Designing a minibinder against a Rhodococcus YCII-related protein

Our starting design is a 92-residue helical minibinder that lays its second and third helices across the strands and neighboring loops of its target, a YCII-related domain-containing protein from Rhodococcus. All structures and outcomes here are model predictions, and none has been tested experimentally.

The target sequence, possibly one domain of the protein: MFMVVSTWGELSRKDELQAAETATIARLQREGFIVQGFQRSDGGGGFTVVVEQSLEAAQARLRELPFVQNGVLRLDLFAVTPRAQPTAG

The starting binder: SMTVEELVDKLQNDAKLYNKLRIKANLFFWMYDFYEALKKLIKKKEKEVEEEGGGSEEEKEEIERIKKYAKIAHKDLEIMKKDILELIKELS

Co-folded model of the target and the binder:
């Protein structure tokens, strides 16, 4: 499981690519790759929880996003082992 | 004393608040675990740089970038904390 930190990059094509980006995000959510998203408090991008078997596999799925392909977003990934909810066990 | 009708309204409202708290707590735990992971990573990378006698510019830039993300994540946690504490007060 990974936390993805996204940062806004080159915005000139953002509006042009928005519909394709939204559609790709929806697909990745339906497939269970994208689990949760957050807006960064600094407005510089987002945090996104993704589920894949490896860092490389997660990066490959993220390269399907038009914003990633076109430099609208730049990404950093960090492995996370979530505590999850505090379950009684 | 509370009427039956008042108790019905109270239970409906409390059930909404408990569900909202559950959702907010889950989001808070995701961000908290991320923040803790970043702090551990920063310590690890700073120790590696120190043991090498100083890092490359790329290693230093990476550490500063991770520190920036940790600062942002911590600010998000403070915002979430305020929201959660207000909700807990409503339930008490």
């Amino acid at each position: 499981m990974f936390m993805v930190v996204s940062t806004w990059g080159e915005l000139s094509r953002k509006d042009e690519l928005q519909a394709a980006e939204t559609a790709t995000i929806a697909r990745l959510q339906r497939e269970g790759f994208i689990v949760q998203g957050f807006q960064r408090s600094d407005g510089g991008g987002g945090f996104t929880v993704v589920v894949e078997q490896s860092l490389e596999a997660a990066q490959a799925r993220l390269r399907e996003l038009p914003f990633v392909q076109n430099g609208v977003l730049r990404l950093d990934l960090f492995a996370v082992t979530p505590r999850a909810q505090p379950t009684a066990g | 004393s509370m009427t039956v009708e008042e108790l019905v309204d109270k239970l409906q409202n409390d059930a909404k608040l408990y569900n909202k708290l559950r959702i907010k707590a889950n989001l808070f735990f995701w961000m908290y675990d991320f923040y803790e992971a970043l702090k551990k990573l920063i310590k690890k990378k700073e120790k590696e740089v120190e043991e090498e006698g100083g890092g490359s510019e790329e290693e230093k830039e990476e550490i500063e970038r991770i520190k920036k993300y940790a600062k942002i994540a911590h600010k998000d946690l403070e915002i979430m904390k305020k929201d959660i504490l207000e909700l807990i007060k409503e339930l008490s």

From helix 2, the binder's W30, M31 and F34 cover a hydrophobic strand surface that includes the target's M3, F38, F47 and F78. From helix 3, Y69 and R65 engage the target's D76, while the binder's own D76 hydrogen-bonds to the target's S41. Each variant is made from the running best, initially this design.

How does a variant with D33T, L41D and Y69H fare against the target, compared with the start?

Result: It is predicted to fare far worse. H69 keeps the tyrosine's contacts, but T33 loses the hydrogen bond to the backbone of target R83, and D41 gives up leucine's packing on target F78. Either loss could matter, and we cannot separate them.

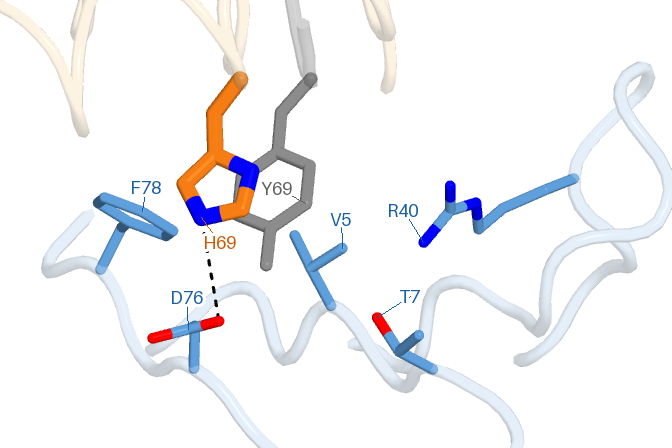
Y69H near target V5, D76 and F78, with the old side chain gray, the new one orange and target residues blue. Throughout, dashed lines are the polar contacts of just the one model drawn; the text follows the consensus of the predictions, so the two can differ.

Good or bad for binding: Q12M, W30Y and M31I together?

Result: Good, by prediction, and this becomes the running best. In helix 2, Y30 keeps the target's M1 and V49 as partners and trades P82 for Q36 and F38. I31 meets target F38 and F47 as methionine did, while M12 in helix 1 has no lasting contact. The smaller ring may fit the strands better, though the credit belongs to the group.

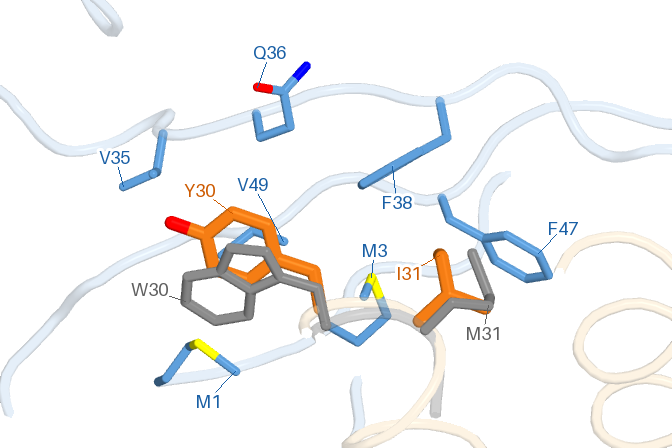
W30Y and M31I beside target M1, Q36, F38, F47 and V49.

In what direction, if any, would L27D move binding?

Result: Upward, in the model, so D27 is carried forward. Leucine in helix 2 simply rested against the target's Q36 and F38. Aspartate stays against F38 and hydrogen-bonds to Q36, which suggests that this edge of the hydrophobic surface rewards a polar partner for the glutamine.

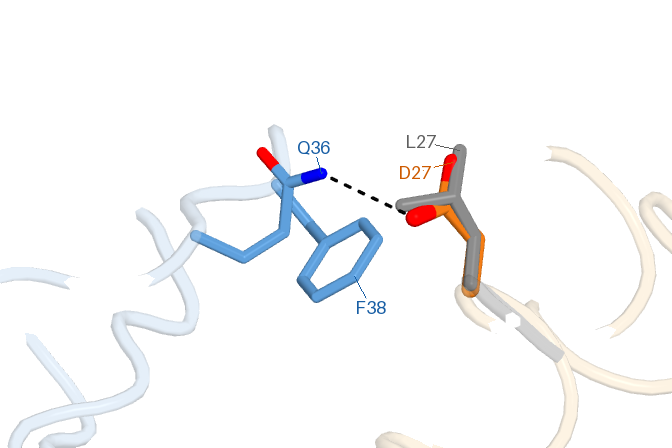
L27D beside target Q36 and F38.

How does A73G compare with the running best?

Result: It is predicted to fare about equally, and A73 stays. This helix 3 position only grazes the target's F47 with either residue, so the methyl group probably adds little to the interface.

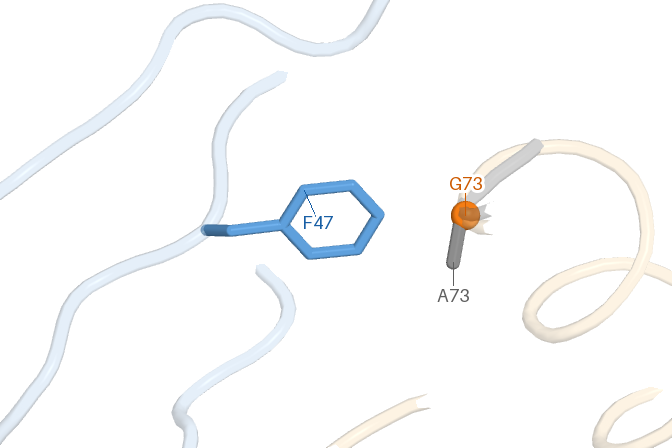
A73G near target F47.

Are Y32Q, F34L and L38F together good or bad for binding?

Result: Very bad, the model says. The binder's F34 reaches target M3, V5, F47, F78 and V80, whereas leucine retains only M3 and F47. Also in helix 2, Q32 largely withdraws from target R83, and the new F38 still meets target F78. Losing the broad central ring is a plausible cause, although it is not tested alone.

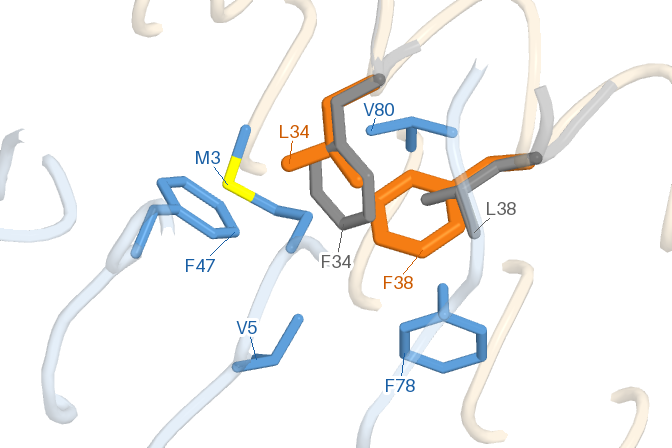
F34L and L38F among target M3, V5, F47, F78 and V80.

Which way, if at all, would A15P move binding?

Result: Predicted binding stays about where it is, and the substitution is set aside. In this variant, proline early in helix 2 makes no sustained contact with the target, just as alanine made none.

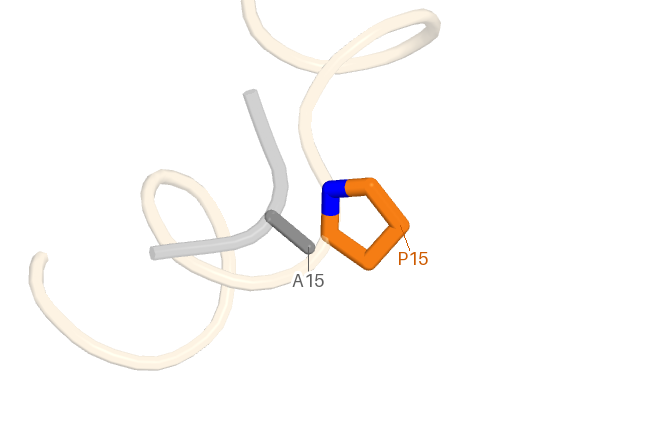
A15P, with no target residue close enough to draw.

Can you say how I31V fares against the running best?

Result: It fares worse in the model. Valine, one carbon smaller, still touches the target's F38 but no longer reaches F47. This lone substitution suggests that position 31 needs enough hydrophobic reach to span both rings.

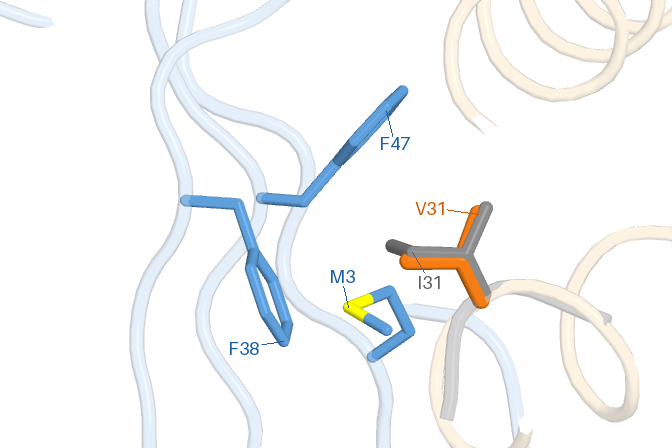
I31V beside target M3, F38 and F47.

Good or bad for binding: L38E, I66V and I79A?

Result: Bad, by a large predicted margin. E38 and V66 both remain against the target's F78, and A79 loses only a glancing touch on target S41. The contacts alone explain little. One likely cost is pressing a charged glutamate, which prefers water, against a nonpolar ring.

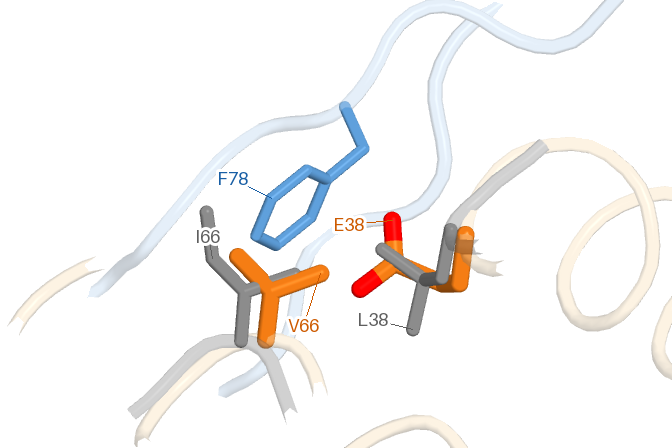
L38E and I66V around target F78.

In what direction would M80W take binding, if any?

Result: Downward, by prediction. Methionine and tryptophan both reach from helix 3 to the target's F38, so the contacts offer no explanation. Perhaps a flexible chain fits this space more easily than a bulky, rigid ring.

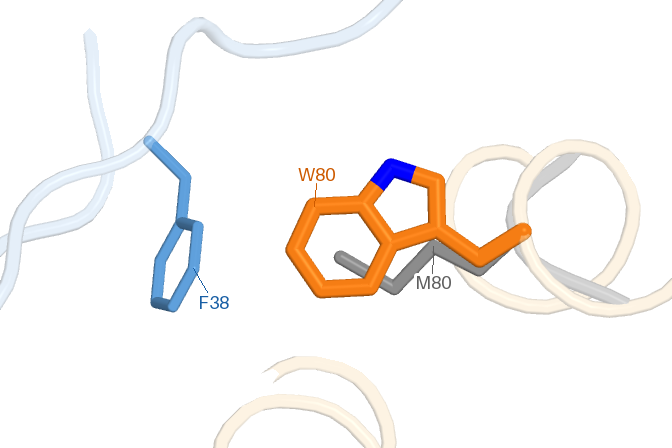
M80W beside target F38.

How does a variant carrying D27L, F34Y and I72R fare?

Result: It is predicted to fare far worse, and the model cannot place it reliably on the target. We can reason only from the old contacts. Leucine cannot make D27's hydrogen bond to target Q36, Y34 brings a hydroxyl to a hydrophobic patch, and R72 puts positive charge where isoleucine lay against target R40. Any of these might contribute.

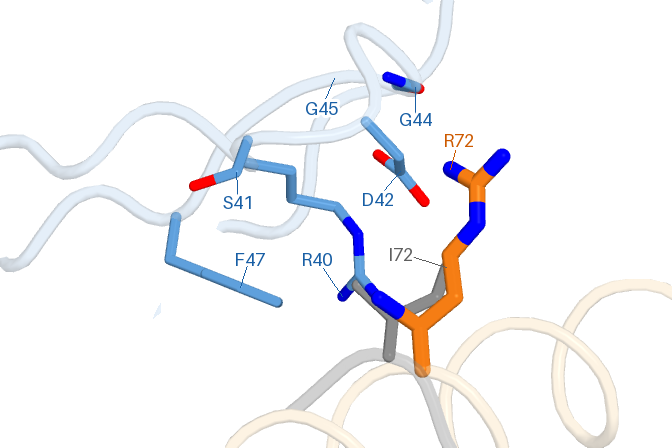
I72R with target R40, S41, D42 and F47.

Would D27M, A73F and D76A be good or bad for binding?

Result: Very bad in the prediction, with no dependable bound arrangement. The new side chains cannot supply the hydrogen bonds that the binder's D27 and D76 made to target Q36 and S41, respectively. F73 may also crowd a spot that held only a methyl group, but the causes remain entangled.

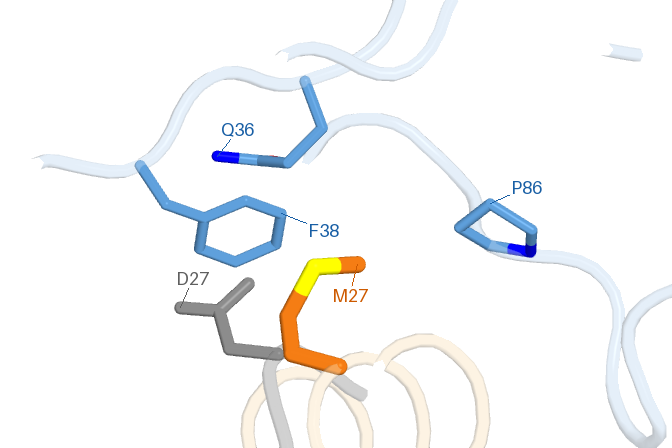
D27M with target Q36, F38 and P86.

Where, if anywhere, would R22K move binding?

Result: It stays roughly put in the model, and R22 remains. The substitution preserves positive charge at a helix 2 position where neither side chain steadily engages the target.

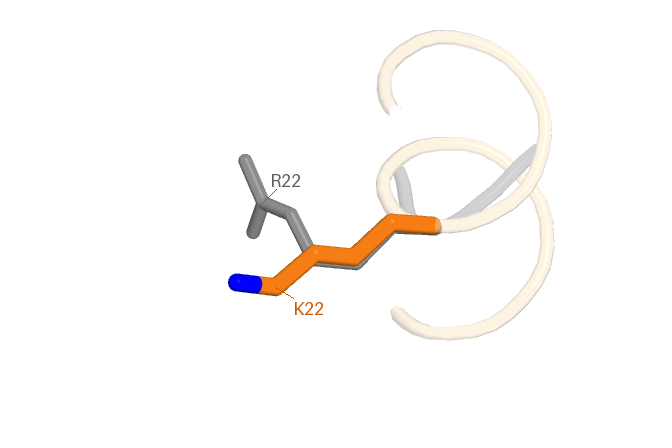
R22K, with no target residue near enough to show.

How do I31P, K68E and M80V together fare against the running best?

Result: They are predicted to fare far worse, and the binder's placement becomes uncertain. Proline could distort helix 2 just where I31 spans target F38 and F47, and V80 may be too short to reach F38. K68E would remove a like-charge pairing with target R40, but we cannot tell whether that helps on its own.

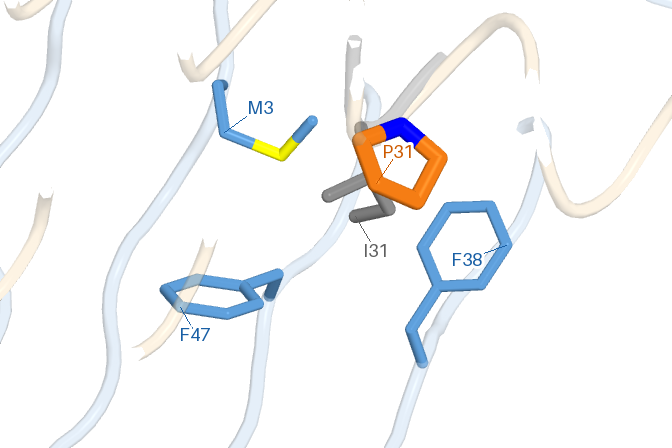
I31P with target M3, F38 and F47.

Good or bad for binding: A15P, K16E and L87E?

Result: Good, according to the model, and all three join the running best. The binder now engages more of the target's C-terminal tail: P15 lies against T87 and A88, M12 and Y18 meet P86, and Y18 hydrogen-bonds to Q85. Neither new glutamate holds a target contact. Since A15P alone changed little, one or both glutamates may act indirectly, perhaps by helping this end of the binder settle against the tail.

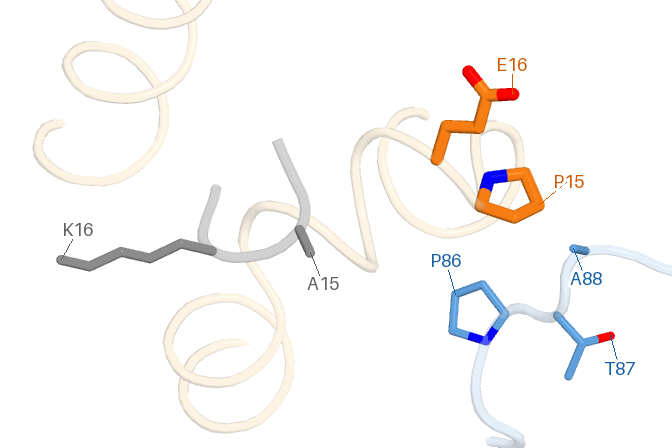
A15P and K16E near target P86, T87 and A88, with the old binder laid onto the new pose.

In what direction, if any, would K75A move binding?

Result: In no clear direction, by prediction, so K75 stays. Alanine in helix 3 only brushes the target's S41, and the binder's I72 loses its backbone hydrogen bond to that serine. These particular contacts appear dispensable.

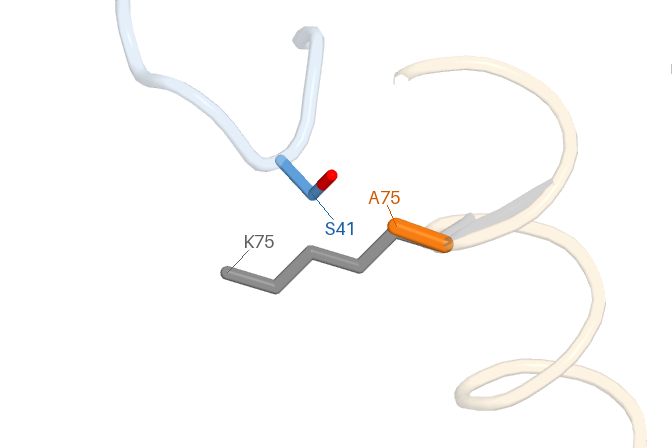
K75A beside target S41.

Can you describe how P15L, D33M and Y69A fare as a set?

Result: They fare far worse in the model, and the binder shifts on the target. L15 lets go of the tail, and M33 loses the hydrogen bond and salt bridge to target R83. A69 keeps target F78 but loses V5 and the hydrogen bond to target D76. The binder's D76 also ends up near the like-charged target D42. With damage so widespread, no single substitution can take the blame.

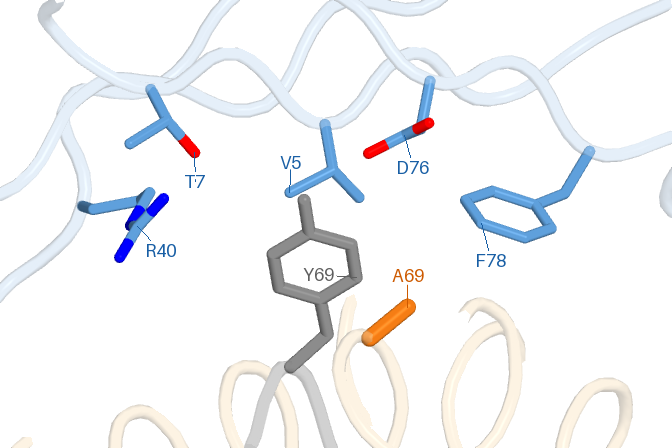
Y69A near target V5, D76 and F78.

Are D27E, I66Y and D76E good or bad for binding?

Result: Bad, by prediction. E76 preserves the hydrogen bonds to target S41, and Y66 still meets target F78. E27, however, loses the bond to target Q36, and P15 leaves the target's tail. Glutamate may be too long at position 27, though this variant does not isolate it.

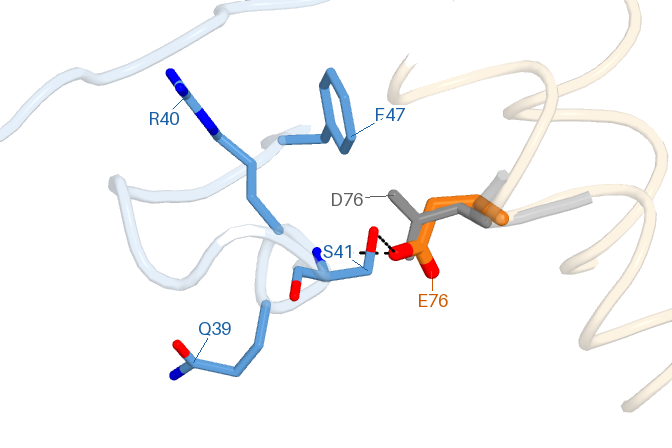
The binder's D76E beside target Q39, R40, S41 and F47.

Which way, if any, would F29L, A37L and K75S move binding?

Result: Sharply downward, in the model. L37 gains packing on target F78 and V80, and S75 hydrogen-bonds to target S41. Yet L29 no longer reaches target P86, Y32 and D33 lose their packing on target R83, and D33 loses its bond to that residue's backbone. The new contacts apparently fail to repay a loosened hold on this loop.

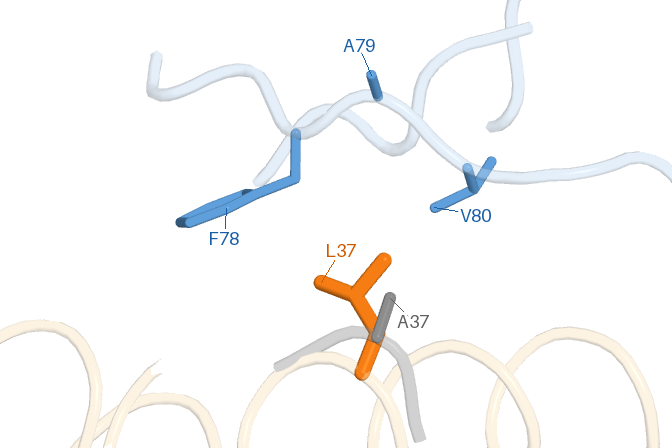
A37L beside target F78, A79 and V80.

The best design overall carries Q12M, A15P, K16E, L27D, W30Y, M31I and L87E. It is predicted to bind far better than the start, with a confidently modelled interface.

Its sequence: SMTVEELVDKLMNDPELYNKLRIKANDFFYIYDFYEALKKLIKKKEKEVEEEGGGSEEEKEEIERIKKYAKIAHKDLEIMKKDILEEIKELS

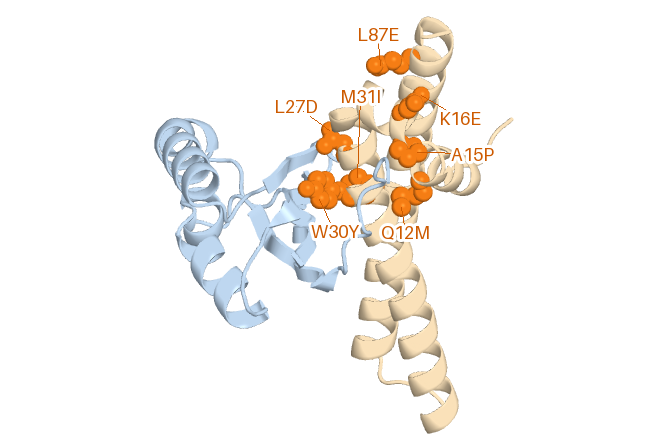
The final complex, with the target pale blue, the binder pale orange and side chains that differ from the start as orange spheres.

What, then, does this target want from a binder? The predictions favor a closely fitted hydrophobic center on its strands: F34 spread across the middle, I31 spanning target F38 and F47, Y30 alongside, and methionine rather than tryptophan at 80. They also favor keeping the binder's nonpolar L38, L41 and I66 around target F78.

Around that center, they favor well-placed polar partners: the binder's D27 for target Q36, D33 for target R83, Y69 for target D76, and the binder's D76 for target S41. The best design also holds the target's tail through M12, P15, Y18 and F29. Single substitutions support the preferences at 27, 31 and 80, while the others rest on contacts and grouped changes.

The predictions argue against shrinking the central side chains, adding charge to the hydrophobic patch, putting proline in the middle of helix 2, or gaining contacts elsewhere at the expense of the target's R83 loop.